# Reshaping a minibinder against the ribonuclease VapC

The binder covers a mostly helical face of the bacterial ribonuclease VapC, where aromatic and aliphatic side chains lie among polar and charged ones. It has 69 residues and meets this surface with its first, second and fourth helices.

Target sequence: MDLILDQIPAGASILIDTNPIIYFLKNSNSASRYQPLFEAVQQGRNELVVTPITLAEVLGGPARTGNEVLLERYEQALTGGAGWRFVALDAGIAVHAARLRARYRLKLPDAIQLATALAAGCFAVVTHDRDFSAVTEIPIIA

Starting binder: SARVRDIIERLRTAPPGDVRFLLALALNMVKQAAERGDDSADVRELRRTMKAQPDYALYAADAGVSPDD

Predicted structure:
């Protein structure tokens, strides 16, 4: 029984937030929660949408340690891997994020994540530790 | 198992942009297999296939796994 994947239709795009990716890449004990989603993406069942905010946050570890090879491998995976779609921040997303931030009292990075998910046609946002509790535009899977 | 064999096959043909996440999947599968005491032929082949990848030692260290395991 997979609690996250059971909530996600086949063919759906999902905005994936930073901590699920970190747990997965670092082989943490929390990785097992997200493993079925990542397997489904690799199999072509679903697509993951990644923003510049998530990319910058995921690259933080390799950047701090000066590990340029690892940084490049993370970047290649998140921006060019099969089933991954990198969505840049444009003015339309930024304007929508400003409105969502005011409506839901979100931190700016969270508002940009939400606005990007909506612009990209995502079914849901998968996140671990961000506060989207008041958000009603799209399912939040935590 | 079918999930393990699928990852083995994908690792053998992976373009470079897919390797990091395929190895993350593989390392998580190996960790779960070890936790349940599963040392089947499929799991052993997965370990060999992972270790044959370029940069495996880098990725194992990143995940807190000994590259010799």
């Amino acid at each position: 029984m997979d609690l996250i994947l059971d909530q996600i239709p086949a063919g759906a795009s999902i905005l994936i937030d930073t901590n699920p990716i970190i747990y997965f890449l670092k082989n943490s004990n929390s990785a097992s929660r997200y493993q079925p989603l990542f397997e489904a993406v690799q199999q072509g069942r679903n697509e993951l949408v990644v923003t510049p905010i998530t990319l910058a946050e995921v690259l933080g570890g390799p950047a701090r340690t000066g590990n340029e090879v690892l940084l490049e491998r993370y970047e290649q995976a998140l921006t060019g891997g099969a089933g991954w779609r990198f969505v840049a921040l444009d003015a339309g997303i930024a304007v929508h994020a400003a409105r969502l931030r005011a409506r839901y009292r979100l931190k700016l990075p969270d508002a940009i994540q939400l606005a990007t998910a909506l612009a990209a046609g995502c079914f849901a946002v998968v996140t671990h530790d961000r506060d989207f509790s008041a958000v009603t535009e799209i399912p939040i899977i935590a | 198992s079918a999930r393990v064999r699928d990852i083995i096959e994908r690792l053998r043909t992976a373009p470079p942009g897919d390797v990091r996440f395929l190895l993350a999947l593989a390392l998580n599968m190996v960790k779960q297999a070890a936790e349940r005491g599963d040392d089947s032929a499929d799991v052993r082949e997965l370990r060999r296939t992972m270790k044959a990848q370029p940069d495996y030692a880098l990725y194992a260290a990143d995940a807190g796994v000994s590259p010799d395991d």

Nothing here is measured: structures and binding effects alike are computed predictions. Each mutant is built on the best design so far and compared with it. All replacements are in the binder.

## L25->Q + D62->E

Binder L25, in helix 2, rests on the target's F24, F38, E39 and Q42. Binder D62, in helix 4, forms a salt bridge with target K26 and a hydrogen bond with Y74. The mutant is far inferior by the score, and no reliable binding pose emerges. A polar amide may suit the two phenylalanines poorly, though this pair cannot separate the effects.

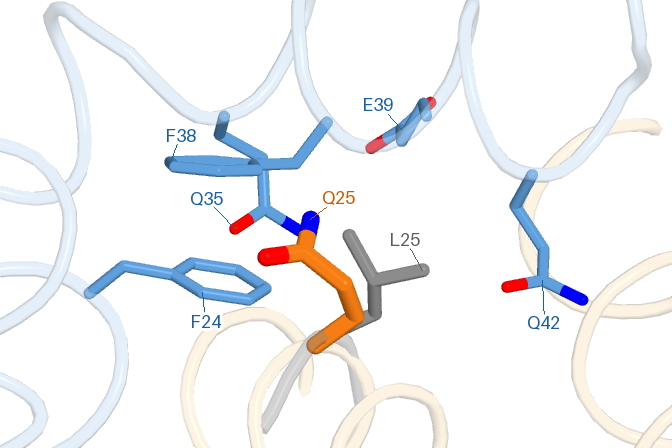
L25->Q, overlaid on the earlier pose near target F24, F38 and Q42, with the old side chain gray, the new one orange and target residues blue. Here and below, any dashes link polar atoms that lie close in one sampled model; a bond that most other predictions lack is treated as absent in the text.

## L25->F

The same leucine, against target F24 and F38, now becomes aromatic. By the score, the result is inferior. Phenylalanine keeps the leucine's neighbours, but binder N28 and M29 lose contact with target N27 and E39, respectively. The ring may be too bulky for the helix to settle as before.

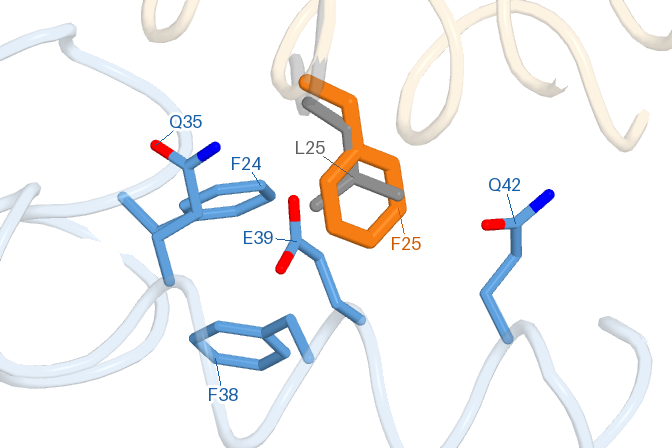
L25->F beside target F24, Q35, F38, E39 and Q42.

## R10->Y

From helix 1, binder R10 lies against target Q42 and hydrogen-bonds to its backbone. The tyrosine mutant scores as inferior. Its ring only grazes Q42 and Q43, probably lacking arginine's flexible reach to the backbone.

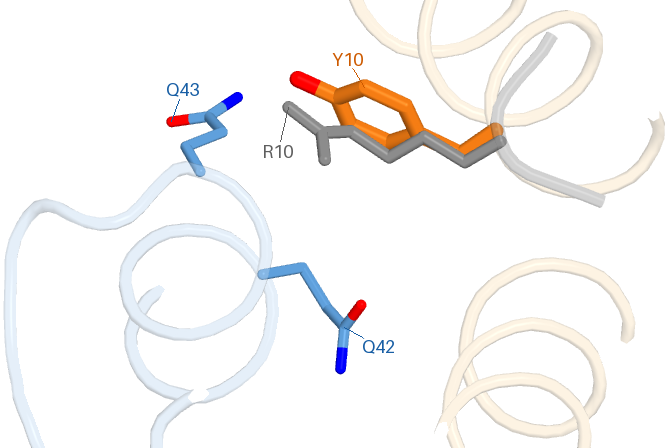
R10->Y near target Q42 and Q43.

## K31->T

Binder K31, in helix 2, hydrogen-bonds to target N29 and the backbone of N27. The score is essentially unchanged, so lysine stays. Threonine makes its own hydrogen bond to N27, suggesting that a short polar group can serve here.

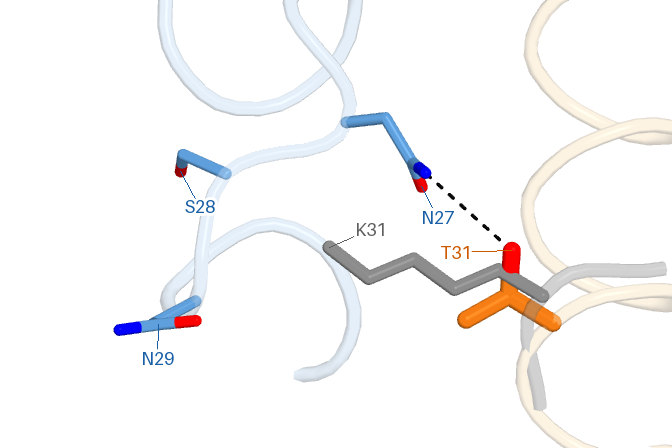
K31->T beside target N27, S28 and N29.

## R20->Q

In helix 2, binder R20 touches target L25 and Y74 and hydrogen-bonds to the L25 backbone. This mutant comes out level and is not kept. Glutamine lies against target R73 and Y74, while binder Y59 takes over the backbone bond, which may offset the loss.

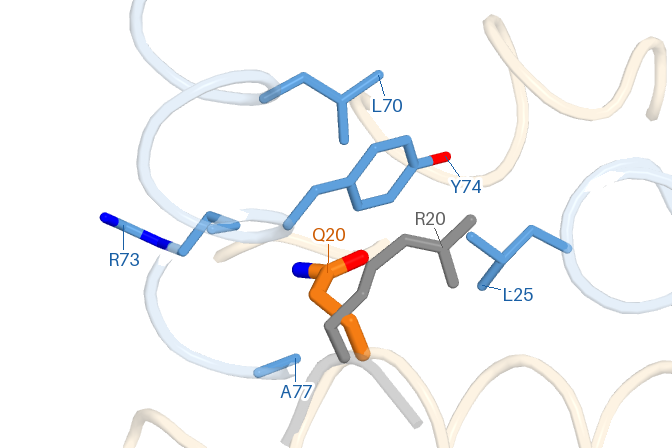
R20->Q among target L25, R73 and Y74.

## A24->V + L58->F

Binder A24 sits against target F24 and L25, and binder L58, in helix 4, against V69 and L70. Enlarging both gives a design far inferior by the score. Valine keeps alanine's partners, but phenylalanine leaves its hydrophobic pair for R73, and binder R20 loses target L25. Either larger side chain could be displacing the binder.

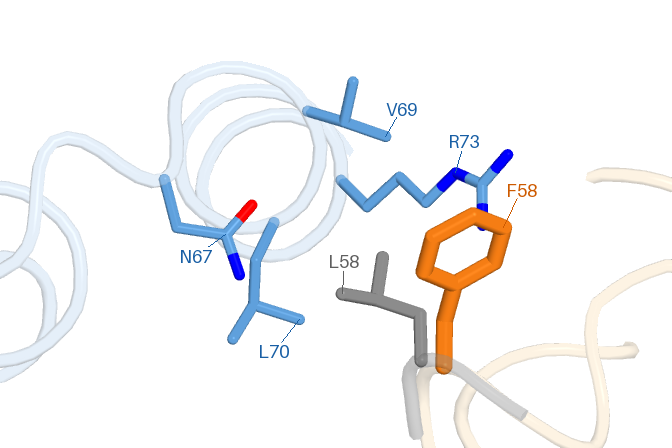
L58->F near target V69, L70 and R73.

## R20->M

Binder R20, with its contacts to target L25 and Y74, now gives way to a nonpolar chain. The mutant is superior by the score and becomes the best design so far. Methionine lies on target R73 and Y74, and binder Y59 bonds to the target L25 backbone. Glutamine produced these contacts too, so the advantage plausibly comes from a hydrophobic chain better suiting the tyrosine ring and arginine stem.

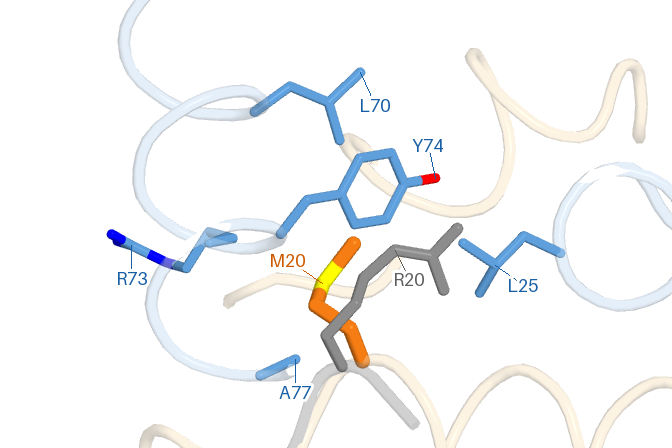
R20->M among target L25, R73 and Y74.

## Y59->F

Binder Y59, in helix 4, now donates a hydrogen bond to the backbone of target L25. Removing its hydroxyl leaves the score about the same, and tyrosine remains. Phenylalanine merely brushes that leucine, so the bond appears dispensable.

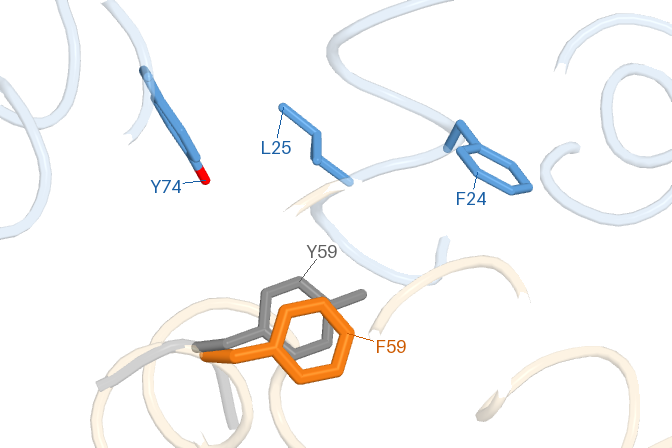
Y59->F near target F24, L25 and Y74.

## D55->E

Binder D55, in helix 4, forms a salt bridge with target R73. The longer acid is neither superior nor inferior and is not adopted. It keeps the bridge, probably because the flexible arginine accommodates either length.

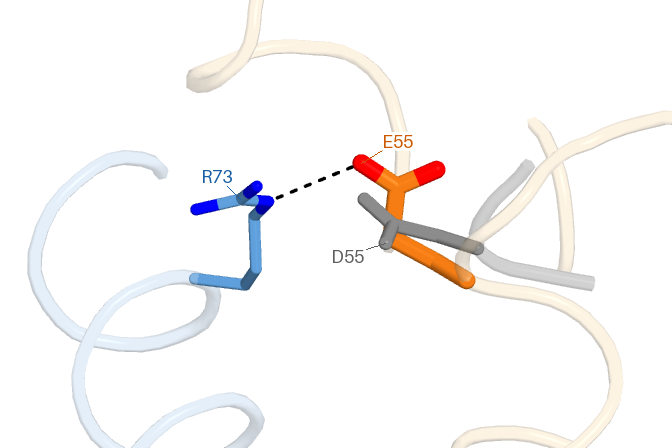
D55->E facing target R73.

## L22->I

Binder L22, in helix 2, leans on target Q42. Its isomer proves inferior by the score. Isoleucine touches the same residue, so the contacts do not explain the drop.

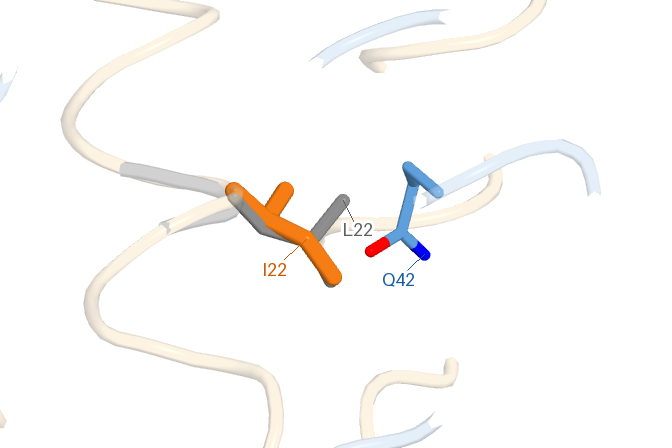
L22->I beside target Q42.

## N28->S + L58->M

Binder N28 touches target Q35, while binder L58 covers V69 and L70. The score hardly moves, and neither replacement is kept. Serine adds a hydrogen bond to Q35 and methionine retains both hydrophobic partners, so each seems an adequate substitute.

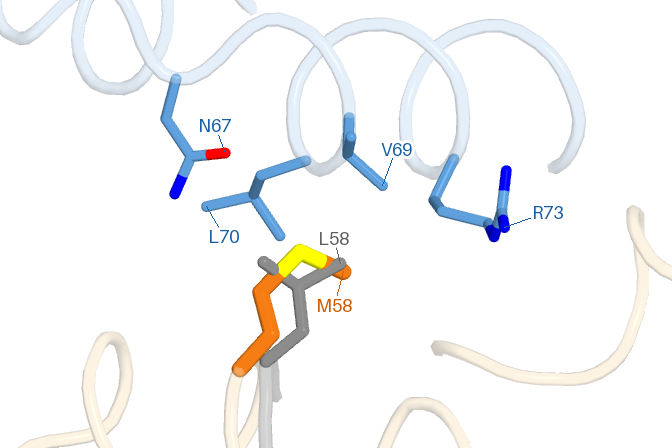
L58->M near target V69, L70 and R73.

## N28->Q

Binder N28, in helix 2 against target Q35, is lengthened by one carbon. The score rates this mutant superior, and it is carried forward. Glutamine keeps Q35, reaches target F24 and hydrogen-bonds to N27, while binder K31 and Q32 gain bonds to N27 and Q35, respectively. The extra length likely lets one side chain serve both the aromatic patch and its polar rim.

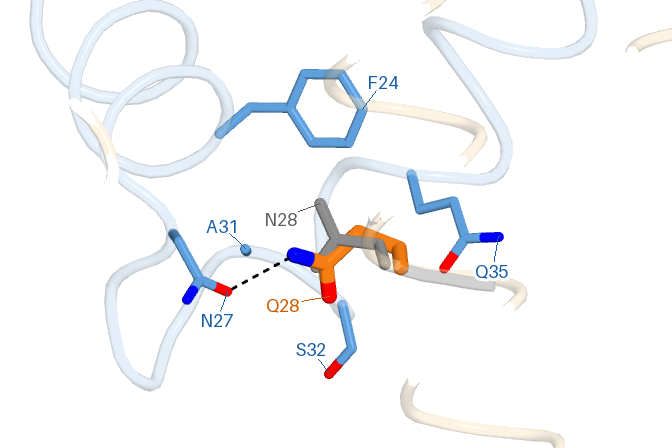
N28->Q among target F24, N27 and Q35.

## M29->L + D62->M

Binder M29 only skims target Q35 and E39, whereas binder D62 pairs with K26, touches L70 and hydrogen-bonds to Y74. Together the replacements are inferior by the score. Leucine stays marginal, methionine contacts target L25, L70 and Y74, and binder Y59 loses its backbone bond. The lost polar interactions may matter, but neither replacement is tested alone.

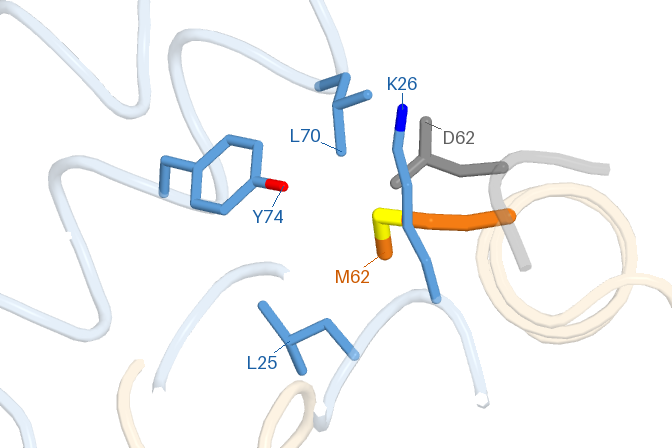
D62->M among target L25, K26, L70 and Y74.

## L25->I + Y56->W

Binder L25 contacts target F24, F38, E39 and Q42, while binder Y56 has no lasting contact with the target. This pair is superior by the score, and both enter the best design so far. Isoleucine keeps all but Q42, which binder R10 now lies against, and binder Q28 and Y59 gain contact with target A31 and L25, respectively. Tryptophan makes no lasting contact either. A compact branched chain may seat helix 2 better, but tryptophan could also act through the binder's fold.

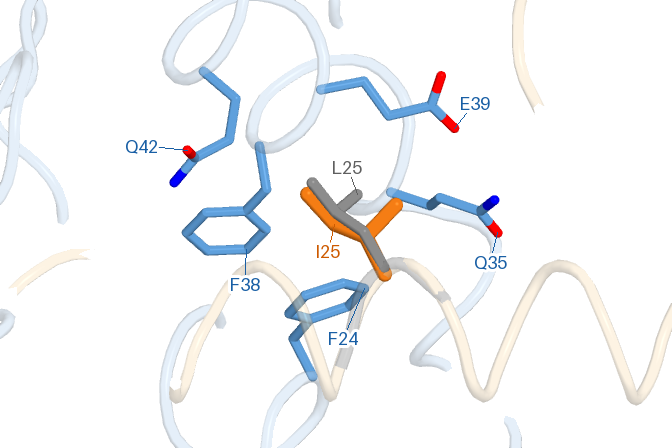
L25->I beside target F24, F38, E39 and Q42.

## Q28->P

Binder Q28 touches target F24, A31 and Q35 and hydrogen-bonds to N27. With proline, the design is far inferior by the score. The new residue scarcely reaches N27 and Q35, and binder F21 and I25 both lose target F38. Proline lacks a backbone amide hydrogen and probably distorts helix 2, spreading the damage to its neighbours.

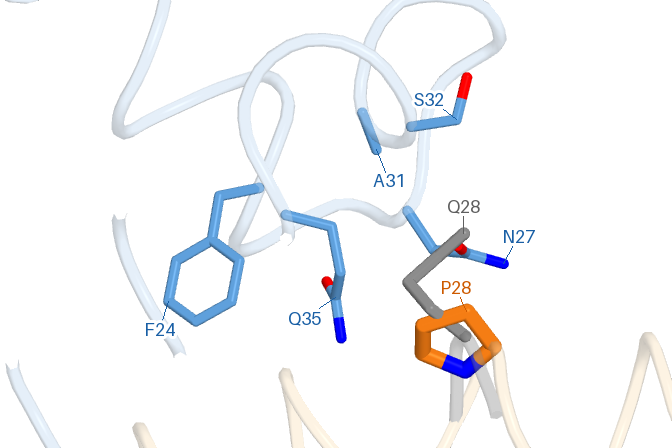
Q28->P near target F24, N27, A31 and Q35.

## P16->I + L27->V

Binder P16, in helix 2, lightly touches target Q76, and binder L27 rests on N27. The mutant ties by the score and is set aside. Isoleucine gains contact with target R73 and Q76, while valine draws back from N27 and binder K31 loses its bond there. These changes may cancel, or may simply matter little.

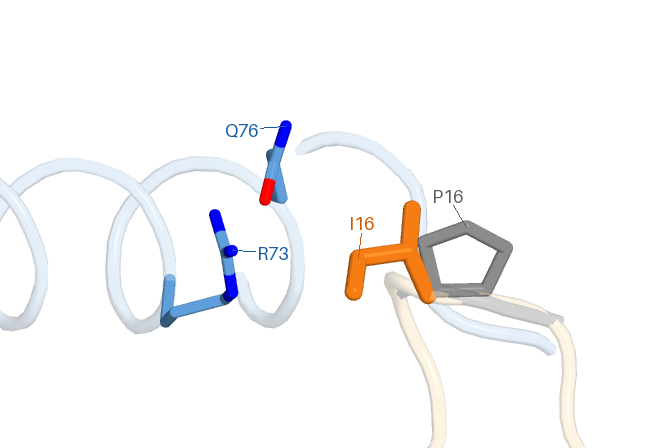
P16->I beside target R73 and Q76.

## D62->E

Binder D62 lies against target K26, L70 and Y74, with a salt bridge to the lysine and a hydrogen bond to the tyrosine. Glutamate makes no real difference to the score, so aspartate stays. The Y74 bond and all three neighbours remain, though the bridge goes. This points to L25->Q as the likelier cause of the first mutant's decline, although the surrounding design has since changed.

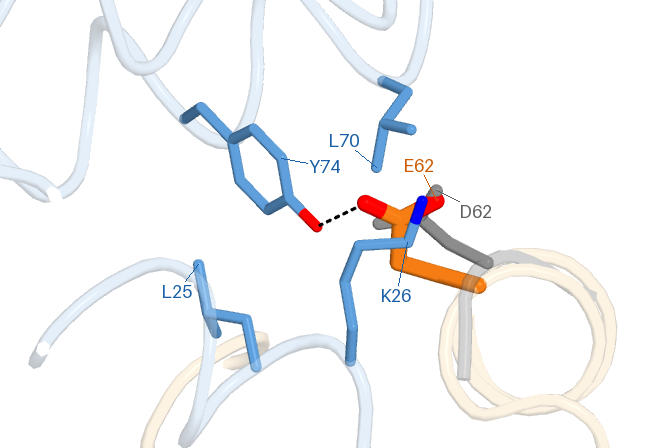
D62->E among target K26, L70 and Y74.

## D62->Y

The same aspartate, bonded to target K26 and Y74, is exchanged for a ring. Again the score holds steady, and the replacement is not retained. Tyrosine loses the polar bonds but lies against target L25, K26, L70 and Y74. Broad packing can apparently stand in for charge, so lost polar bonds alone may not explain M29->L + D62->M.

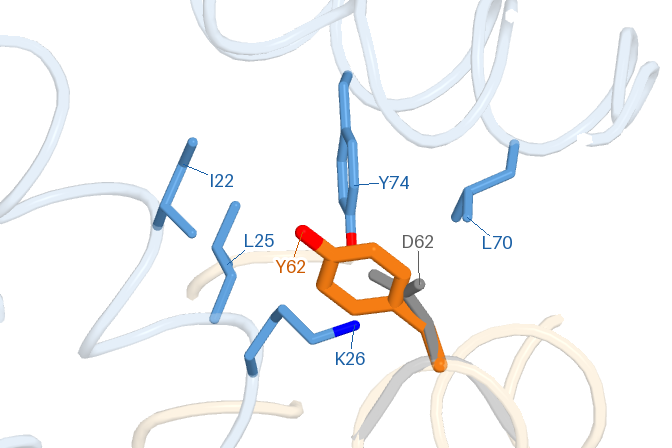
D62->Y among target L25, K26, L70 and Y74.

## F21->Y + L22->M

Binder F21, in helix 2, nestles among target I21, F24, L25, F38, A77, L78 and W84, and binder L22 touches Q42. By the score, the double mutant is far inferior. Methionine keeps Q42. Tyrosine hydrogen-bonds to the F38 backbone but loses target I21, L25, A77 and L78. Its hydroxyl probably pulls the ring out of the hydrophobic pocket, though L22->M may share the cost.

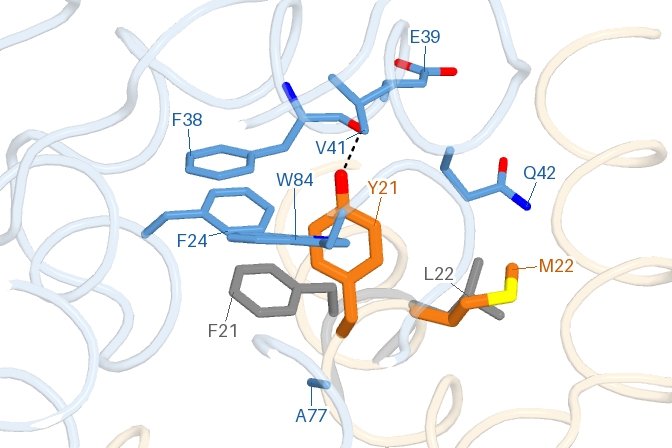
F21->Y + L22->M near target F24, F38, Q42 and W84.

## The resulting design

The best design overall carries R20->M, L25->I, N28->Q and Y56->W. It is far superior to the start by the score, and its interface is predicted with confidence.

Final binder: SARVRDIIERLRTAPPGDVMFLLAIALQMVKQAAERGDDSADVRELRRTMKAQPDWALYAADAGVSPDD

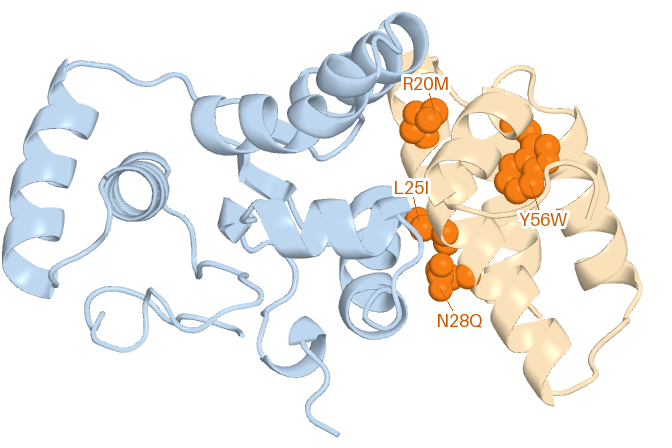
The whole final complex, with the target pale blue, the binder pale orange and side chains that differ from the start as orange spheres.

## What this target wants from a binder

The predictions favor a hydrophobic centre on an unbroken helix 2. Binder F21 fills the pocket lined by target F24, F38, L78 and W84, with a medium aliphatic residue at binder position 25 beside it; isoleucine serves there, in the company of W56. Binder position 20 does best with methionine against target R73 and Y74, and position 28 with glutamine spanning F24, N27 and Q35.

At the edges, the models favor keeping binder R10 and L22 against target Q42, and a non-aromatic hydrophobic chain at position 58 over V69 and L70. There is more freedom at binder positions 31 (lysine or threonine), 55 (either acid), 59 (tyrosine or phenylalanine) and 62 (either acid or tyrosine).

Predicted binding suffers with proline at binder position 28, phenylalanine at 25, tyrosine at 10 and isoleucine at 22. On the less direct evidence of paired replacements, the predictions also argue against polar groups at 21 or 25 and against enlarging 24 and 58 together.